Q: Which surface of the flagellar assembly protein FliW, from Algihabitans, does this 68-residue minibinder cover?

Target sequence: MSTTAHALAETAPDQESVAPRTLVETRFGTFAFDANNSLLMPSGPLGFASYRQFGLANLPDPQLAAFKLLQSLDDIDVSFVLTPLELHPGLIDPLDIEAGAKAVGLNPTNLETLLIVTARSSPEGTSLSINLRAPILIDFESRTARQVVLGNPHYAVRHPITVAQDR

Starting binder: SVLDEIERLEREGRISVEVVEDDQKFSPEEARAYLELVLENAENFLEQNGGKDVVAKIPIPKSALEAL

Predicted complex (target, then binder):
């Protein structure tokens, strides 16, 4: 048996048998990314076209279960907090998602839609908003994602949300 | 305007704009919406990194600028 394939390799930095993993230290903790939890964004997030390789992870805090981290594998400082559209029902017409997917050449039949969350601090406190106008569409079969601009201008770029508190 | 906000962030050293050649077609309304969304993502990046000395490199399609 090759000793380089030893299962403990992810705990030792010099192990040549370690499957390709990228460790990223973030403000939410350290995450390990590999082919199973990474995505290609061929055009990157809007304005971030040079950032094409990302990891996608659930946040470890149960009070943040509504959120996922989209983390650049090329630059630790580039990340986006996402929330699944399914947790925010009625905000986007599914036909508009389908049209957006087709406009960028995605097959709409097996997509996950996630929305970028922005936190903004002010003297009144921290507010959260989600971008309904430019969702991220993910095809988990091909492991690719695109941020698409929906054609309908009705969708707010900063739709307010609240984080449910623990009971 | 969206261009004024982008220029302000660039003057402050928080973003670095790179105009890139492309063959896309934008109406003026589409270009404005696109650039507003680019700005929203850039502001999100800066907000997340508020305690860090970081600069976002923002490629902007020449066609979007020309449509405005």
């Amino acid at each position: 048996m090759s000793t380089t394939a030893h299962a403990l390799a992810e705990t030792a930095p010099d192990q040549e048998s370690v499957a390709p993993r990228t460790l990223v230290e973030t403000r939410f903790g350290t995450f390990a990314f590999d082919a199973n939890n990474s995505l290609l964004m061929p055009s990157g997030p809007l304005g971030f076209a040079s950032y094409r390789q990302f990891g996608l992870a659930n946040l470890p805090d149960p009070q943040l279960a509504a959120f996922k981290l989209l983390q650049s594998l090329d630059d630790i400082d580039v990340s986006f907090v996402l929330t699944p559209l399914e947790l925010h029902p009625g905000l986007i017409d599914p036909l508009d998602i389908e049209a957006g997917a087709k406009a960028v050449g995605l097959n709409p039949t097996n997509l996950e839609t996630l929305l970028i969350v922005t936190a903004r601090s002010s003297p009144e406190g921290t507010s959260l908003s989600i971008n309904l106008r430019a969702p991220i569409l993910i095809d988990f079969e091909s492991r690719t994602a695109r941020q698409v601009v929906l054609g309908n201008p009705h969708y707010a770029v900063r739709h307010p949300i609240t984080v449910a508190q623990d009971r | 305007s969206v261009l004024d906000e982008i220029e302000r962030l660039e003057r402050e050293g928080r973003i670095s704009v790179e105009v890139v050649e492309d063959d896309q077609k934008f109406s003026p309304e589409e270009a404005r919406a696109y650039l507003e969304l680019v700005l929203e993502n850039a502001e999100n990046f800066l907000e997340q990194n508020g305690g860090k000395d970081v600069v976002a490199k923002i490629p902007i399609p020449k066609s979007a600028l020309e449509a405005l």

A: It covers a patch of strands and loops, mainly with its second helix. The target presents a loop from Pro45 to Tyr51, nonpolar side chains such as Phe80 and Val157, and charged ones including Asp77, Arg120 and Arg158. All structures and binding effects here come from a prediction model, not from laboratory measurement.

Q: What does Glu40→Gly do in the binder's second helix?

A: The mutant is expected to be a much weaker binder. Glu40 forms salt bridges with the target's Arg120 and Arg158 and rests against Val157. Glycine gives these up, making only a backbone hydrogen bond to Thr118. Losing the side chain may matter, but so may glycine's tendency to loosen a helix.

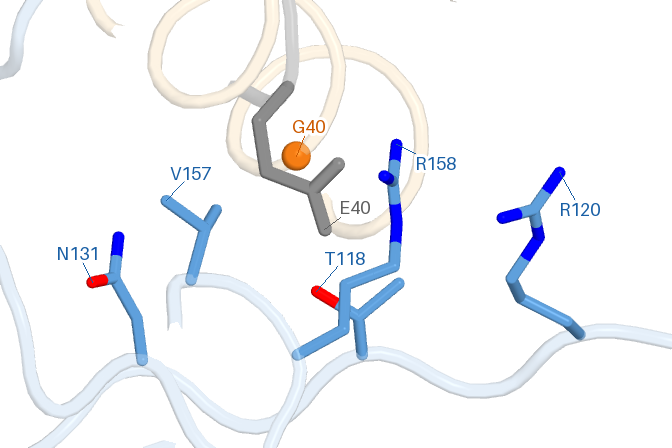
Glu40→Gly near the target's Thr118, Arg120 and Arg158, with the old side chain gray, the new one orange and target residues blue. The close-ups each come from a single predicted structure, whose polar contacts are dashed; a bond that most other predictions lack is treated as absent in the text.

Q: And the next position, Asn41→Phe?

A: Predicted binding is sharply reduced. Asn41 hydrogen-bonds to the target's Gln147 and Leu46 backbone while nestling against Phe48 and Phe80. With phenylalanine, the model cannot place the binder reliably. The ring cannot make those bonds and is probably too large.

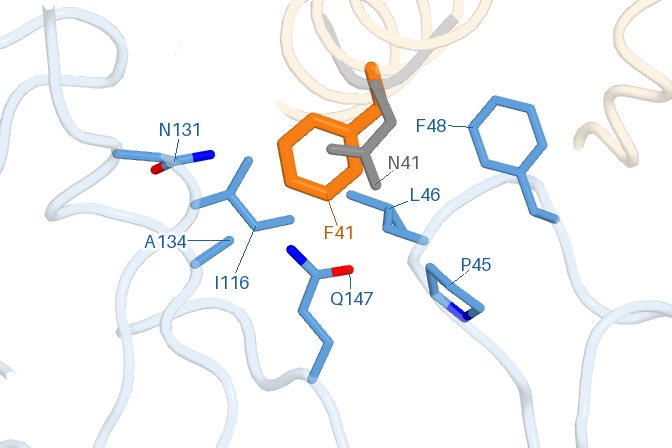
Asn41→Phe with the target's Leu46, Phe48 and Gln147.

Q: How does Leu37→Phe fare, one helical turn earlier?

A: It scores far below the starting design. Either side chain touches the target's Leu46, Arg133, Ala134, Val149 and Val157, but farther along, the binder's Glu47 and Gln48 lose backbone hydrogen bonds to Ser121 and Ser79. The bulkier ring may nudge the helix out of position.

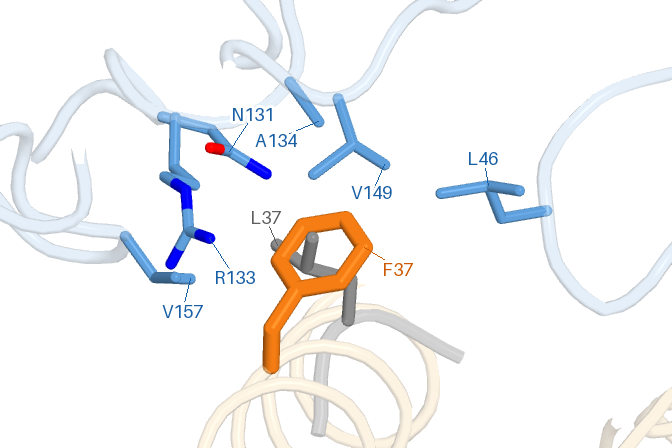
Leu37→Phe among the target's Leu46, Arg133, Ala134, Val149 and Val157.

Q: What about Ala42→Lys in the same helix?

A: This mutant is less likely to bind, by the model. Both residues only graze the target's Phe48. Elsewhere, the binder's Leu37 and Val38 lose touch with Leu46 and Gly47, and the salt bridge to Arg120 passes from Glu40 to Glu47. That suggests a shifted helix, though the local contacts do not show why.

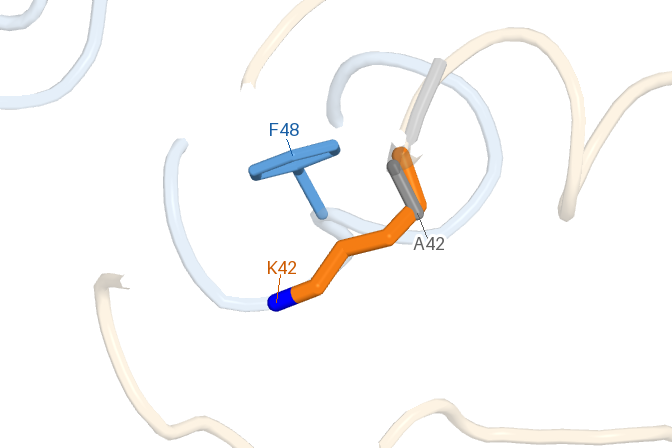
Ala42→Lys beside the target's Phe48.

Q: What happens with Asn49→Ile, at the end of that helix?

A: Predicted binding is essentially unchanged. Asn49 hydrogen-bonds to the backbone of the target's Asp77, which isoleucine merely brushes, so that bond appears dispensable.

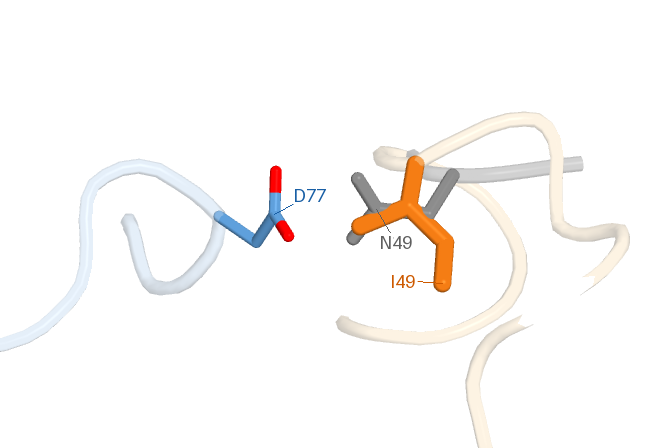
Asn49→Ile beside the target's Asp77.

Q: Back at position 37, what does Leu37→Thr do?

A: It is expected to be a stronger binder and becomes the best design so far. Threonine keeps contact with the target's Leu46 and Ala134, lets go of Arg133, Val149 and Val157, and adds a hydrogen bond to Asn131. The binder's Ala33 now meets Arg133, and Glu29 forms a salt bridge with it. Given the phenylalanine result, a small side chain with a hydroxyl seems to suit this partly polar spot, perhaps letting the helix settle closer.

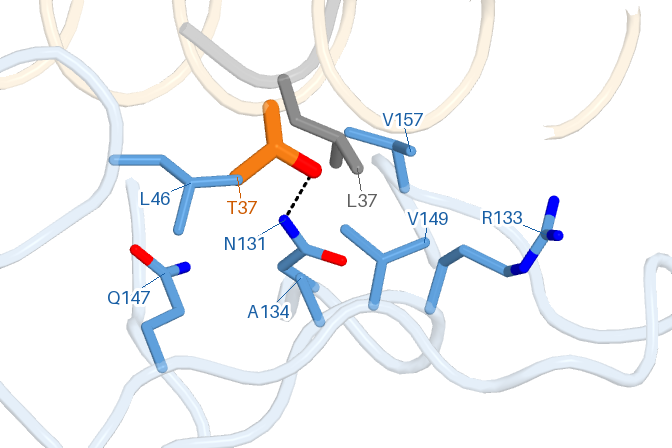
Leu37→Thr with the target's Leu46, Asn131, Arg133 and Ala134.

Q: With Thr37 carried forward, what about Asn49→Phe?

A: The mutant scores level with the best design so far. The ring lies against the target's Asp77 in place of the hydrogen bond, and the binder's Lys52 loses its salt bridge to that aspartate. Position 49 again looks tolerant, and asparagine stays.

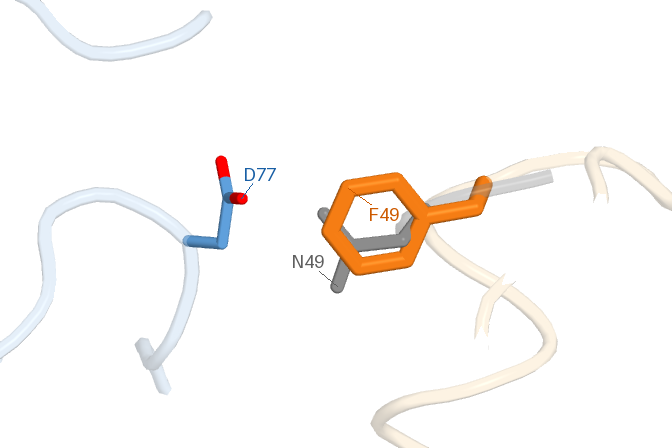
Asn49→Phe next to the target's Asp77.

Q: What does Ile15→Val do in the binder's first strand?

A: Predicted binding stays about the same. Neither residue has a lasting contact with the target. The binder's Ala56 and Ile58 lose contact with the target's Phe48, at no evident cost.

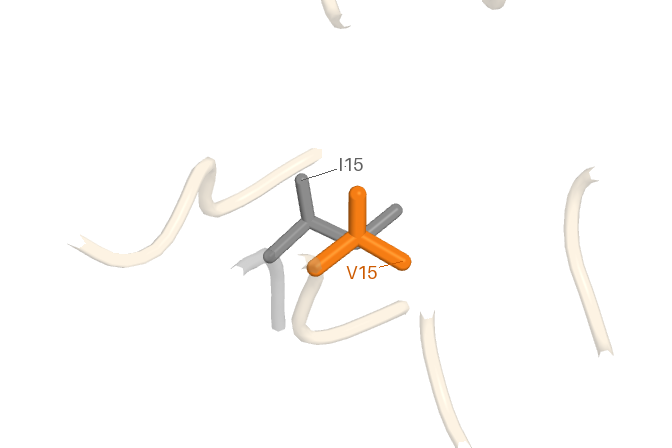
Ile15→Val, with no target residue near enough to be drawn.

Q: And Asn41→Pro, in the middle of the second helix?

A: By the model, it is far less likely to bind. No reliable bound arrangement emerges. Proline cannot reproduce the asparagine's hydrogen bonds to the target's Leu46 and Gln147, and it tends to kink helices. Together with phenylalanine, this suggests a need for a compact polar side chain on a regular helix.

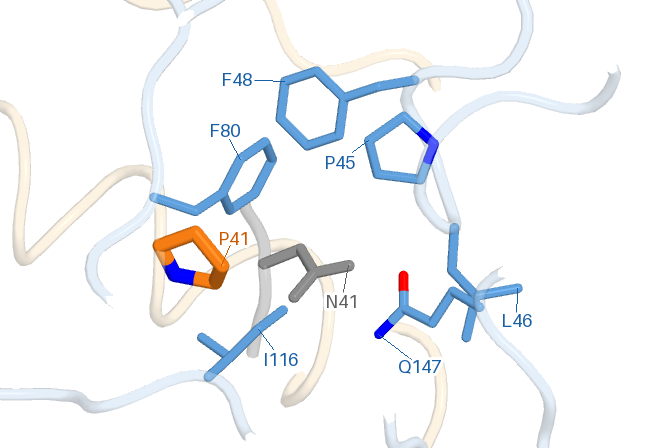
Asn41→Pro with the target's Leu46, Phe48, Phe80 and Gln147.

Q: What about Pro59→Ile, in the binder's second strand?

A: Predicted binding is improved, making this the best design so far. Pro59 simply rests on the target's Gly47, whereas Ile59 forms a backbone-to-backbone hydrogen bond with it and touches Ala49. Proline has no amide hydrogen to donate, so replacing it plausibly lets the strand pair with the target's loop.

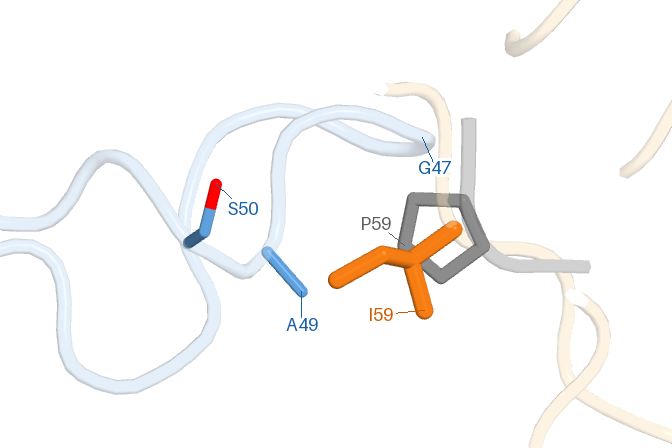
Pro59→Ile alongside the target's Gly47, Ala49 and Ser50.

Q: On the design with Leu37→Thr + Pro59→Ile, what does Glu36→Met add?

A: It scores about even with that design. Glu36, in the second helix, only skims the target's Val157. Methionine makes fuller nonpolar contact there, but apparently too little to matter, and is not kept.

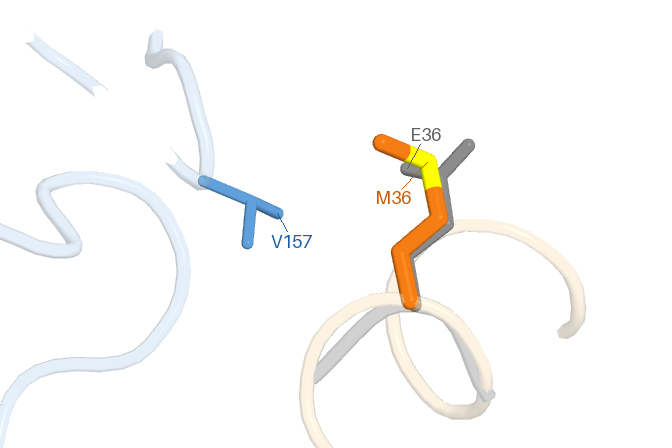
Glu36→Met near the target's Val157.

Q: How does Glu40→Thr compare with the best design so far?

A: Predicted binding is about unchanged. Threonine leans on the target's Arg158, giving up the salt bridges to Arg120 and Arg158 and a hydrogen bond to Thr118. The charge therefore looks optional in this design. Glycine's large penalty may instead reflect flexibility or the lack of any side chain, although it arises in the starting design, so the comparison is imperfect.

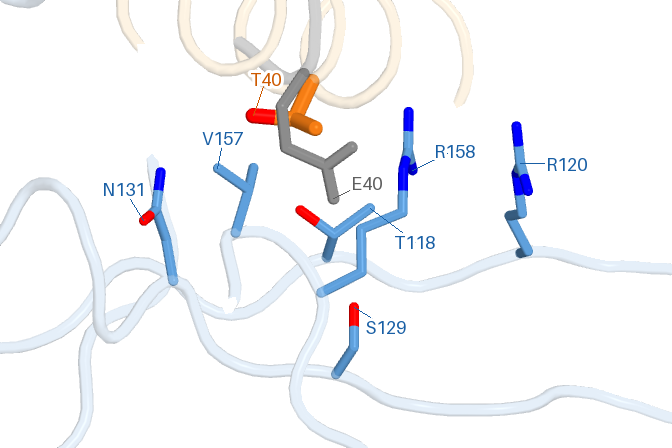
Glu40→Thr with the target's Thr118, Arg120, Val157 and Arg158.

Q: What about Glu47→Met, later in that helix?

A: The mutant is about as likely to bind, by the model. Methionine lies along the target's Arg120 as glutamate does, suggesting that this contact does not depend on charge.

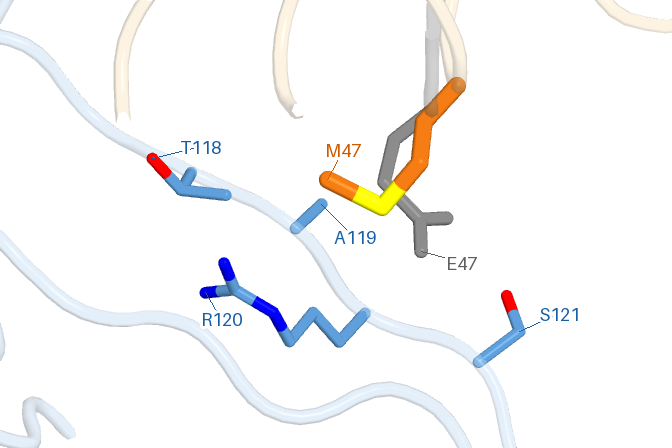
Glu47→Met beside the target's Arg120 and Ser121.

Q: And Tyr34→Met, toward the helix's beginning?

A: It is expected to bind about equally well. Methionine preserves the tyrosine's contacts with the target's Leu46 and Val149, so a flexible nonpolar chain seems able to stand in for the ring.

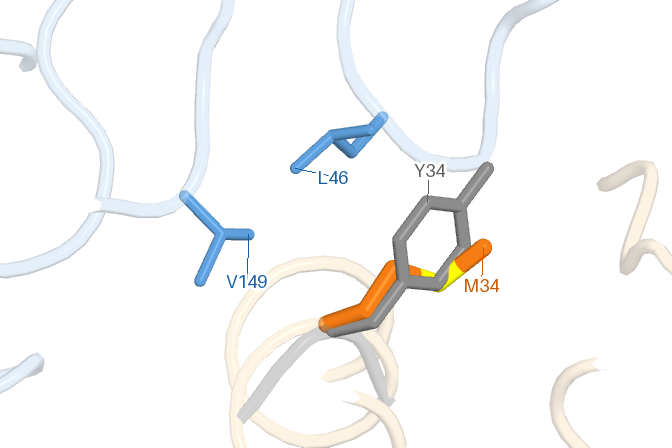
Tyr34→Met with the target's Leu46 and Val149.

Q: What does Glu47→Leu give?

A: Predicted binding holds steady. Leucine also sits against the target's Arg120, with no other contacts changing. Like methionine, it offers no evident advantage, so glutamate remains.

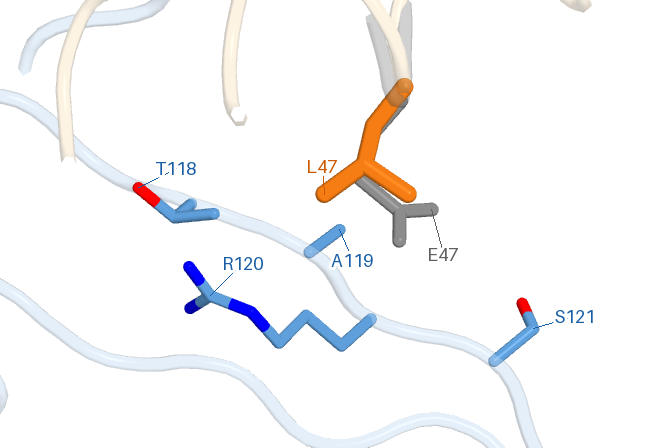
Glu47→Leu near the target's Arg120 and Ser121.

Q: And Ile59→Met, in the second strand?

A: It scores on a par with the best design so far, so isoleucine stays. Methionine retains the backbone hydrogen bond to the target's Gly47 and the contact with Ala49, and also reaches Ser50. This fits the idea that the gain over proline comes mainly from the backbone.

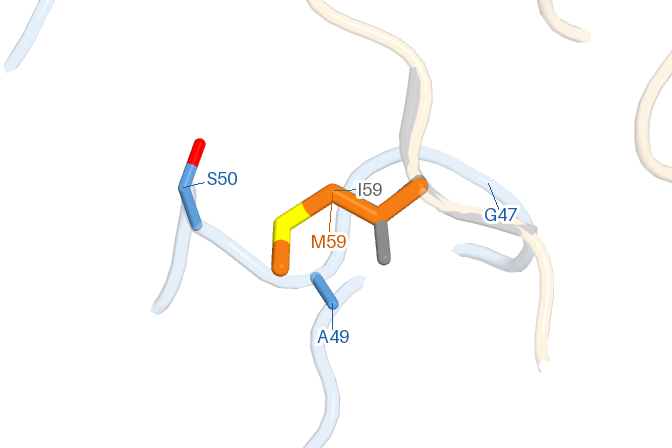
Ile59→Met alongside the target's Gly47, Ala49 and Ser50.

Q: Which design is best overall?

A: The one carrying Leu37→Thr + Pro59→Ile. It is expected to be a much stronger binder than the starting design, and its interface is modelled with confidence.

Final binder: SVLDEIERLEREGRISVEVVEDDQKFSPEEARAYLETVLENAENFLEQNGGKDVVAKIIIPKSALEAL

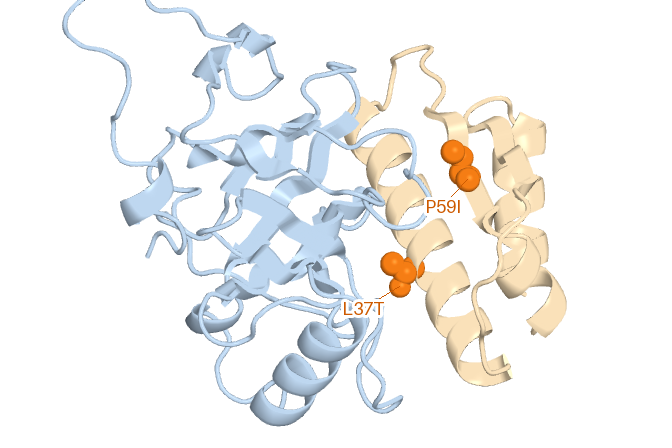
The whole final complex, with the target pale blue, the binder pale orange and the side chains that differ from the start as orange spheres.

Q: What does this target want from a binder?

A: The predictions favor a helix anchored by Asn41, whose compact amide bonds to the target's Leu46 backbone and Gln147. At binder position 37 they favor a small side chain, threonine, that can hydrogen-bond to the target's Asn131. At position 59 they favor a residue such as isoleucine or methionine whose backbone can pair with the target's Gly47.

The binder's Val38 and Phe45 add nonpolar contact, and Asn44 and Gln48 add hydrogen bonds, though no replacement tests their importance. Position 34 accepts tyrosine or methionine, position 40 accepts glutamate or threonine, and positions 36, 47 and 49 tolerate nonpolar side chains without predicted gain. In the binder, the predictions argue against phenylalanine at 37 or 41, proline at 41 or 59, glycine at 40 and lysine at 42.